# Reading a nanobody interface with a phytocyanin domain

The target was a phytocyanin domain, a cupredoxin from Asteroideae: MTPFNFNMLMFMAMLVAPMALATQHVVGDNDGWSNPRYPEFYAEWASLHTFNVGDTLFFNFTKEAHDVAEVPQEAYDQCHTEGAKVIIKSAGAVKLTSCGAHHYISTRKGDCETHQKVALYVQPSSV

The starting binder was a nanobody (VHH): QVQLQESGGGLVQAGGSLKLSCTASGLTFSTYVMGWFRQIARKKREFVASISASGYMTNYLDSVKGRFIISRDDAKNTLYLQMNSLKPEDTAVYYCAARDLGDVYRGRPPKIYWGQGTQVTVSS

Folding the sequences together gives this model.
């Protein structure tokens, strides 16, 4: 549960408070990390968040049903899963350690092709 | 050239309702995330609600959930906020905001455009 609503305040400002408070973003909110209800679901989820270096992404999924891999843009676009760097295989947090574009997919058969993937822009820390 | 104009504010008694509108020009409305923020005197502007470009996904400040409803009409380039069961602590200047999403693939960060605000005053 992420009761800390720091993310909701970030919509207004491109300036982020000092990194005393990091935000955990629950990917897909209550739907978690699964085959989405519609193709744009994760892109729209990401659109309502501001991501900063130091924040975390929490991917909530049933073990063995899905995974999370971070991939380059080309692999993200084409759902290229061979050789993808799987970073978690069970529900867990991923820390955002660098600014810029990040692309995450599930490498399980059919998941990426059904749009279980998310791209997001991580802003530099204000510190 | 982006312009956002709020309307619909006013004075209302506690328990009452208001509907805010925000008309937008100078942008392709259907591609923007839209939101409402409010500012109580001498405090920082706080998030109230947002709605995705498709309109399928919304977020709300916890204290307004169940009382406020954000919606959009893309044919009219208009964002709405239905405010029900108003409380004196809802008194604020309400601002419309439009956020482009930037370009994740080219690393362009998002931008936020603001309206001029409309006053909502809730009397006890």
């Amino acid at each position: 549960m992420t009761p800390f609503n720091f993310n909701m305040l970030m919509f207004m400002a491109m300036l982020v408070a000092p990194m005393a408070l990091a935000t955990q973003h629950v990917v897909g909110d209550n739907d978690g990390w699964s085959n989405p209800r519609y193709p744009e679901f994760y892109a729209e989820w990401a659109s309502l968040h501001t991501f900063n270096v130091g924040d975390t992404l929490f991917f909530n999924f049933t073990k063995e049903a899905h995974d999370v891999a971070e991939v380059p843009q080309e692999a993200y676009d084409q759902c290229h899963t061979e050789g993808a760097k799987v970073i978690i295989k069970s529900a867990g947090a991923v820390k955002l350690t660098s600014c810029g574009a990040h692309h995450y997919i599930s490498t399980r058969k059919g998941d990426c092709e059904t749009h279980q993937k998310v791209a997001l822009y991580v802003q530099p820390s204000s510190v | 050239q982006v312009q956002l104009q709020e309307s619909g504010g006013g004075l209302v008694q506690a328990g009452g309702s208001l509907k805010l509108s925000c008309t937008a020009s100078g942008l392709t409305f259907s591609t923007y995330v839209m939101g409402w923020f409010r500012q109580i005197a001498r405090k920082k502007r706080e998030f109230v609600a947002s709605i995705s470009a498709s309109g399928y996904m919304t977020n709300y400040l916890d204290s307004v959930k169940g009382r406020f409803i954000i919606s959009r009409d893309d044919a009219k380039n208009t964002l709405y906020l239905q405010m029900n069961s108003l409380k004196p602590e809802d008194t604020a200047v309400y601002y419309c905001a439009a956020r482009d999403l930037g370009d994740v693939y080219r690393g362009r960060p998002p931008k936020i455009y603001w309206g001029q605000g409309t006053q909502v005053t809730v009397s006890s």

The site comprised a helical stretch of the target from E40 to L48, nearby loops, helical residues Q73, Y76 and D77, and a strand surface including L120 and Y121. The binder's CDR2 loop lay around target E44, while CDR3 reached from target S47 to the strands and D77. Numbering is sequential along each chain, not by an antibody scheme.

All structures and binding outcomes here were computed, and none was measured. Every mutation was made in the binder, starting from the best design so far, called the incumbent.

## 1. R99→L

R99→L, in CDR3, was far inferior to the starting design by the score. Arginine had hydrogen-bonded to target T50 and the backbone of target H49. Leucine's shorter, nonpolar side chain can make neither bond, which may explain why the mutant had no reliable pose.

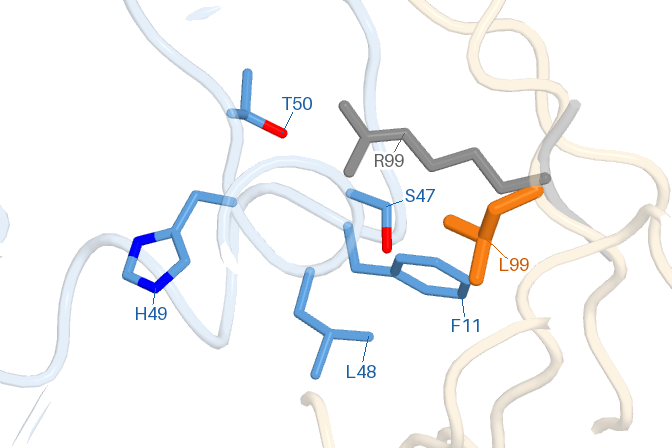
R99→L is overlaid on the earlier pose near target H49 and T50, with the old side chain gray, the new one orange and target residues blue. In every panel, a dashed line is a polar contact in that particular model; a bond that most other predictions lack is treated as absent in the text.

## 2. S50→I + T58→G

The CDR2 pair S50→I + T58→G scored as inferior. Both original residues had only grazed target L48, and the mutant could not be placed confidently. Such faint contacts did not explain the decline; added bulk or a looser backbone may have disturbed the loop.

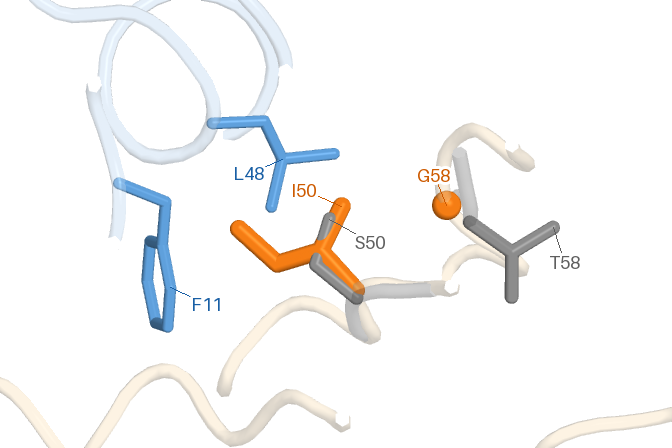
S50→I + T58→G is overlaid on the earlier pose with target F11 and L48.

## 3. L101→W

With L101→W in CDR3, the mutant was superior by the score and became the incumbent. Leucine had rested against target S47, whereas tryptophan covered both A46 and S47. Binder V104 also gained contact with target Y121. The broad indole ring probably filled space beside the helix that leucine could not reach.

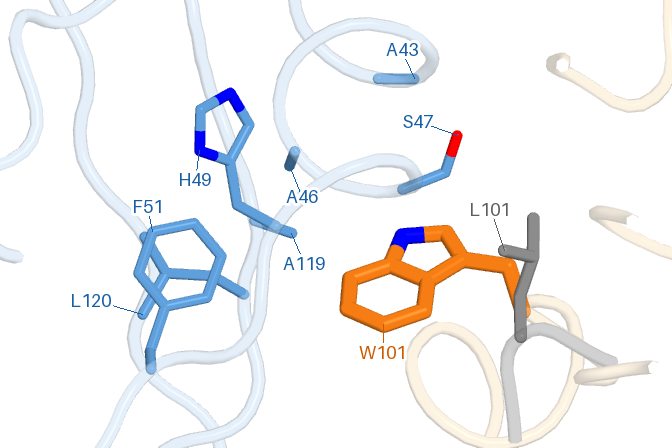
L101→W is shown with target A46, S47, F51 and L120.

## 4. S54→I + Y105→R

S54→I + Y105→R proved superior, and both mutations were carried forward. In CDR2, isoleucine gave up serine's side-chain hydrogen bond to target E44, but kept the backbone bond and packed against target E40 and E44.

In CDR3, the incumbent's Y105 had made a backbone hydrogen bond to target Q73. Arginine instead lay against target Y76, formed a salt bridge with D77 and made a backbone hydrogen bond to H103. Elsewhere, binder Y56 gained a backbone bond to target E44, and binder M57 left target L48. The charge pairing plausibly helped, though neither mutation was tested alone.

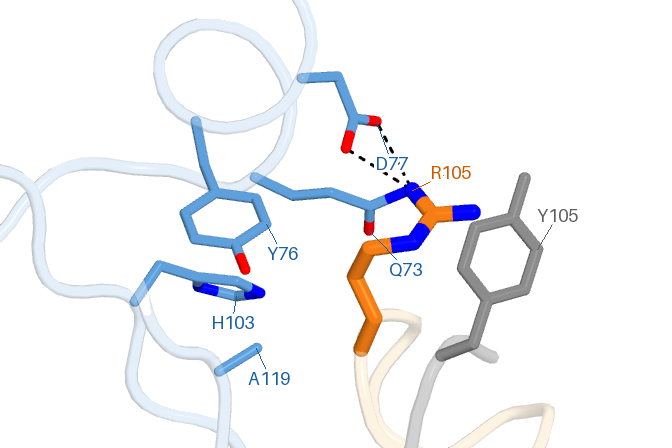
Y105→R is shown with target Q73, Y76, D77 and H103.

## 5. S52→D + R106→E

By the score, S52→D + R106→E was far inferior. In CDR2, S52 had hydrogen-bonded to target E44 and nestled against E44 and L48, while R106 in CDR3 had contacted target Q73. No dependable pose emerged. Repulsion between the new aspartate and target E44 was one likely cause, although the charge reversal in CDR3 could also have contributed.

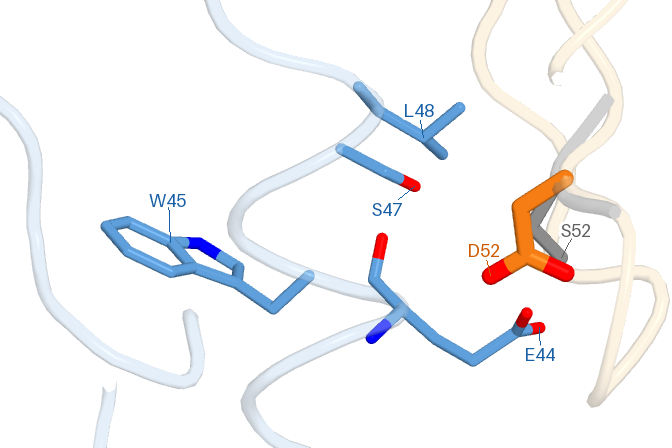
S52→D is overlaid on the earlier pose near target E44 and L48.

## 6. I51→F + R106→Y

Combining I51→F + R106→Y gave a greatly inferior score. CDR2 position 51 only brushed target L48 before and after. Tyrosine lost arginine's packing on target Q73 and scarcely reached H103 and A119. Binder M57 regained target L48, but binder W101 lost target A46, and binder R105 lost target Y76 and H103. The cost thus seemed to spread through CDR3.

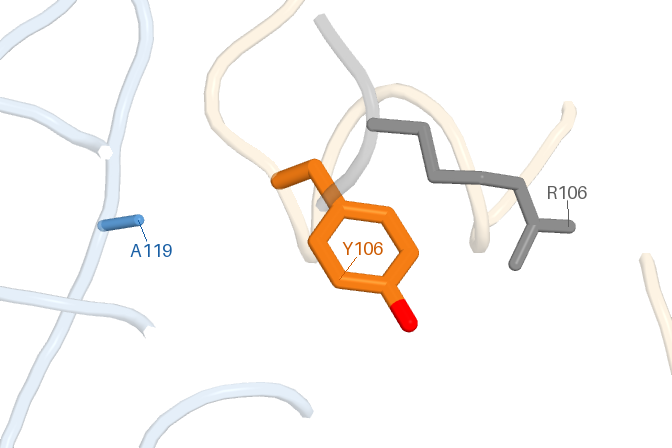
R106→Y is shown near target A119, with the old binder laid onto the new pose.

## 7. G107→Y + P110→M

The CDR3 mutant G107→Y + P110→M was far inferior to the incumbent. Tyrosine covered target A101, A119, L120 and Y121, a surface glycine had hardly touched, while methionine lost proline's contact with Y121. Binder W101 traded target A46 for A43 and E44, binder V33 left target S47, and binder R99 lost its bond to target T50. The new packing apparently did not repay these disruptions.

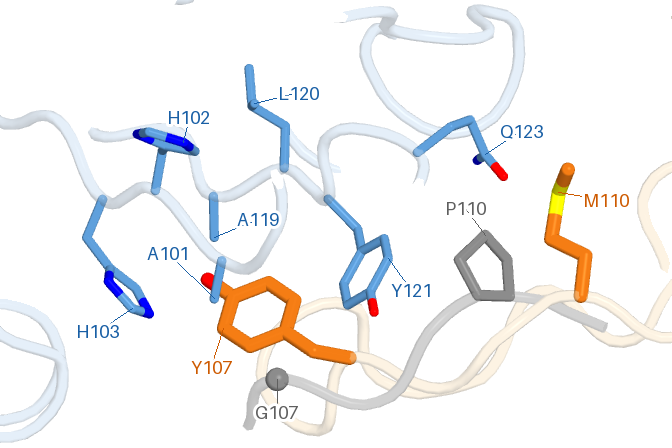
G107→Y + P110→M is shown with target A101, A119, L120 and Y121.

## 8. A53→Y + G107→V

An inferior score followed A53→Y + G107→V. In CDR2, alanine had just grazed target E44, whereas tyrosine packed against A43, E44 and S47. Valine, like glycine, made little contact. The pose shifted, with binder V104 and P110 losing target Y121 and binder R106 losing target Q73. Added bulk in either loop may have displaced CDR3.

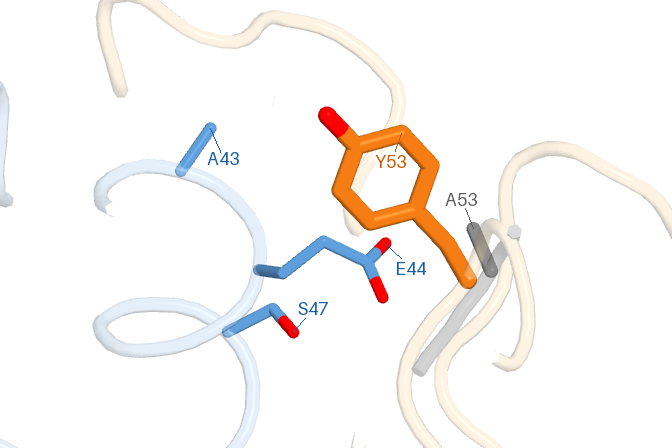
A53→Y is shown with target A43, E44 and S47.

## 9. V33→Y + R99→I

V33→Y + R99→I came out far inferior by the score. V33 in CDR1 had touched target S47, and R99 had hydrogen-bonded to target T50 and the backbones of S47 and H49. The mutant's placement was uncertain. As with leucine earlier, removing arginine's hydrogen-bond donors probably hurt, though the large tyrosine might also have crowded the helix.

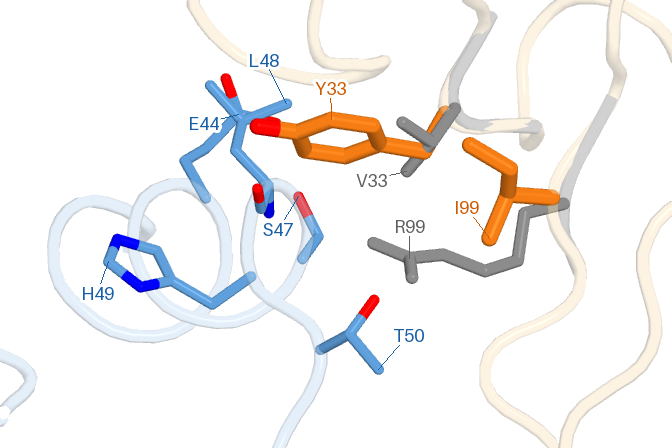
V33→Y + R99→I is overlaid on the earlier pose near target S47, H49 and T50.

## 10. Y56→F + P109→M

The score rated Y56→F + P109→M inferior. Phenylalanine, lacking only tyrosine's hydroxyl, lost this CDR2 position's packing on target Y38 and its backbone bond to E44. Methionine in CDR3 kept proline's contact with target Y121. The binder shifted, gaining some contacts along the target's E40–L48 helix, while its W101, V104 and R105 lost target A46, Y121 and Y76, respectively. Either mutation could have caused the movement.

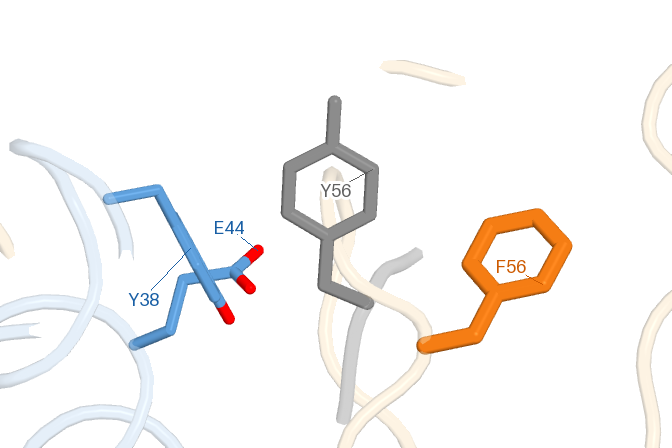
Y56→F is shown with target Y38 and E44.

## 11. W101→L

The reversion W101→L was far inferior by the score. Leucine kept target S47 but lost A46, and the pose moved. This single mutation supported the earlier comparison: the large ring appeared to help seat the binder, now with I54 and R105 also present.

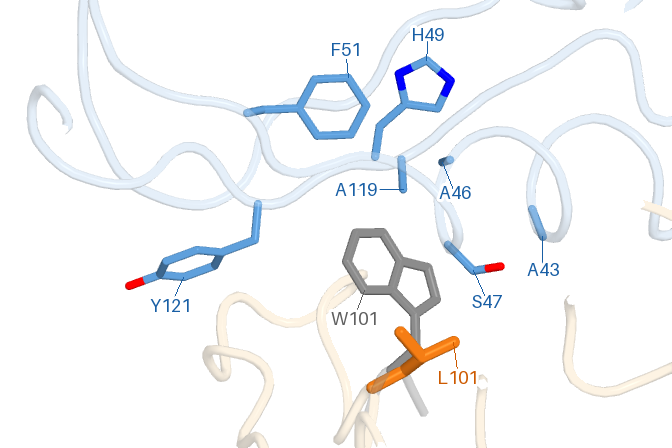
W101→L is shown with target A46, S47 and F51.

## 12. S52→L + V104→F

S52→L + V104→F produced a greatly inferior mutant. Serine had hydrogen-bonded to target E44, and valine in CDR3 had packed against target L120 and Y121. No trustworthy pose was found. Both replacements were larger and leucine lacked the hydroxyl, so crowding or the missing bond could have been responsible.

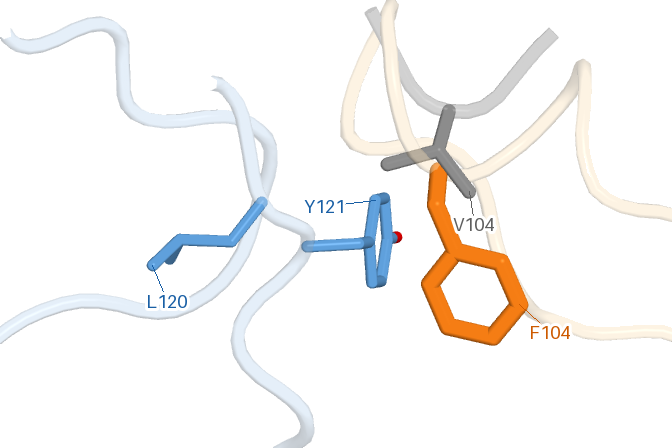
V104→F is overlaid on the earlier pose beside target L120 and Y121.

## 13. M57→Y

On its own, M57→Y in CDR2 scored as far inferior. Methionine had fitted against target F41, E44 and W45, but the mutant could not be positioned reliably. A flexible, unbranched chain probably suited this partly aromatic surface better than a rigid ring did.

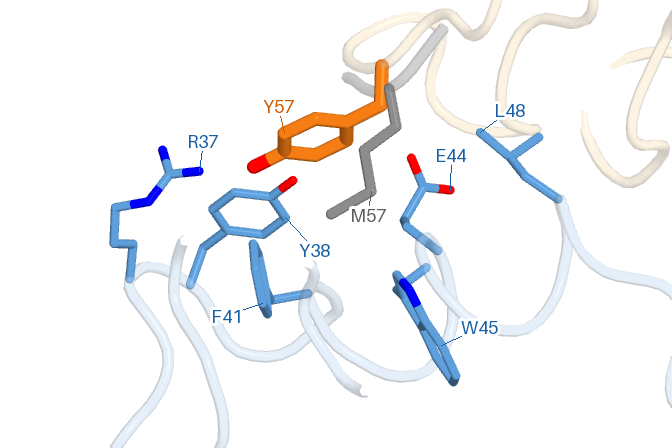
M57→Y is overlaid on the earlier pose among target F41, E44, W45 and L48.

## 14. V33→A + N59→K

V33→A + N59→K was superior by the score, and both mutations entered the incumbent. In CDR2, asparagine had scarcely reached target L48; the longer lysine lay along L48 and H49 and formed a salt bridge with target D29. Alanine largely gave up valine's contact with target S47.

Binder A53 gained a backbone bond to target E44 as binder Y56 lost its own, and binder W101 reached target L120. Binder R99 lost its bonds to target S47 and T50. The salt bridge plausibly outweighed these losses, but alanine's share was not isolated.

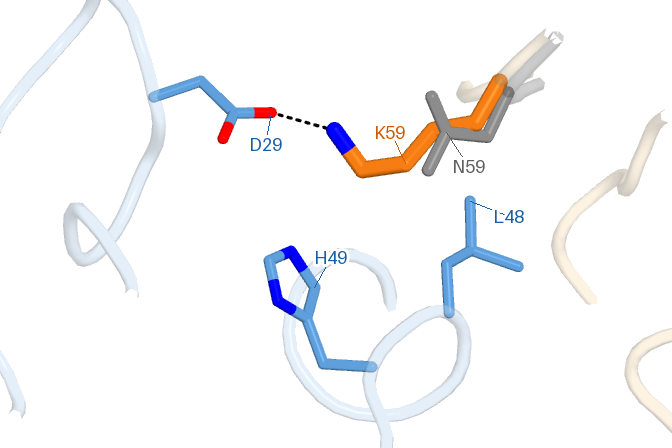
N59→K is shown with target D29, L48 and H49.

## 15. A33→S + R106→Y

Against the new incumbent, A33→S + R106→Y scored as inferior. Serine hydrogen-bonded to the backbone of target S47, binder R99 regained its bond to that backbone, and tyrosine preserved contact with target Q73. These contacts did not explain the decline.

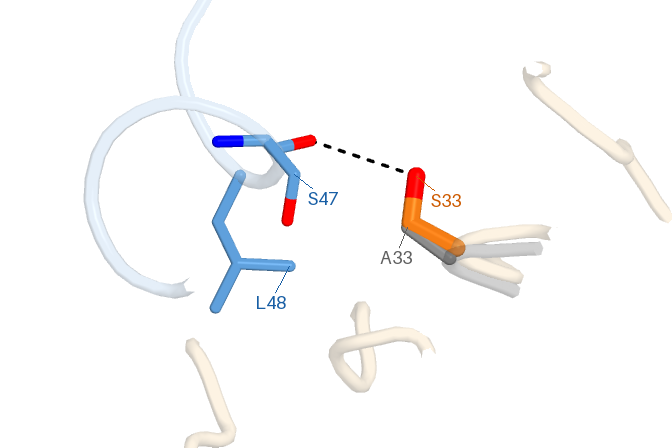
A33→S is shown with target S47 and L48.

## 16. T31→R + Y56→K

T31→R + Y56→K left the score essentially level, so the incumbent stayed. CDR1 position 31 had no lasting target contact with either side chain. Lysine packed against target Y38 as tyrosine had, and binder I54 also reached it. An aromatic ring therefore seemed dispensable at position 56.

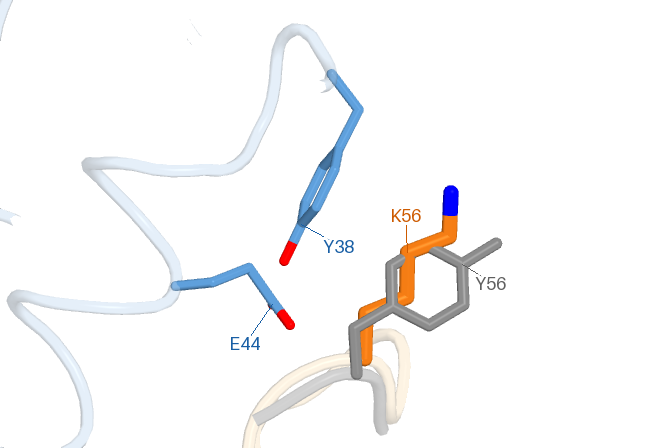
Y56→K is shown with target Y38 and E44.

## 17. V104→T

The V104→T mutant was inferior by the score. Threonine kept target Y121 but lost L120, even as binder Y56 and R99 regained bonds to target E44 and T50, respectively. Because threonine is close to valine in size, the likely problem was placing a hydroxyl against a nonpolar patch.

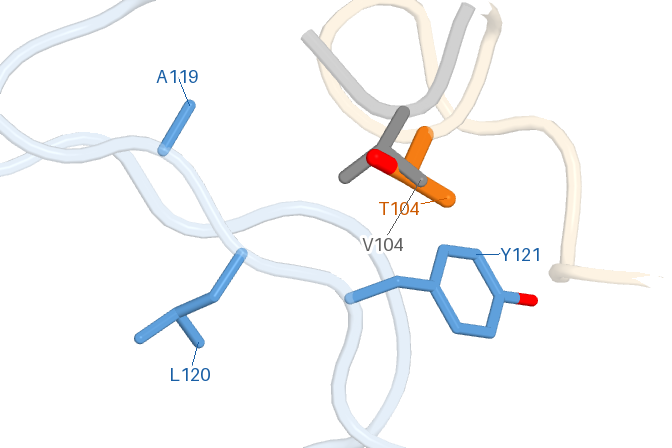
V104→T is shown with target A119, L120 and Y121.

## What the target wanted

The best design was mutant 14, carrying V33→A + S54→I + N59→K + L101→W + Y105→R. It was far superior to the start by the score, with a confidently predicted interface.

Its sequence was: QVQLQESGGGLVQAGGSLKLSCTASGLTFSTYAMGWFRQIARKKREFVASISAIGYMTKYLDSVKGRFIISRDDAKNTLYLQMNSLKPEDTAVYYCAARDWGDVRRGRPPKIYWGQGTQVTVSS

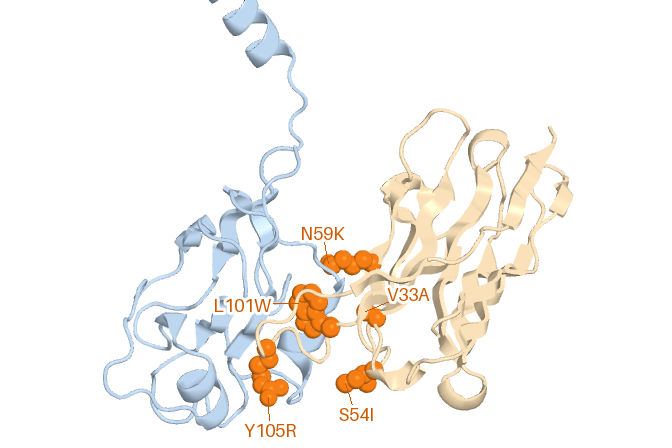
The final complex is shown with the target pale blue, the binder pale orange and side chains that differ from the start as orange spheres.

The predictions most clearly favored four binder side chains, each tested singly: tryptophan at 101 against target A46, S47, F51 and L120; arginine at 99 bonding to the backbone of target H49; flexible methionine at 57 against target F41 and W45; and compact, nonpolar valine at 104 on target L120 and Y121.

With less certainty, because the mutations came in pairs, they favored positive charges at binder positions 59 and 105, opposite target D29 and D77. They also favored a small hydrogen-bonding residue at binder position 52, which held target E44 together with the backbones of binder A53 and I54. Binder Y56 on target Y38, binder R106 on target Q73, and binder P109 and P110 on target Y121 completed the interface.

The predictions disfavored mutants that put acidic residues at binder positions 52 and 106, enlarged S52, A53, V104 or G107, or replaced R106 or the CDR3 prolines. Extra contacts alone did not ensure better predicted binding, particularly when existing CDR3 packing was lost in exchange.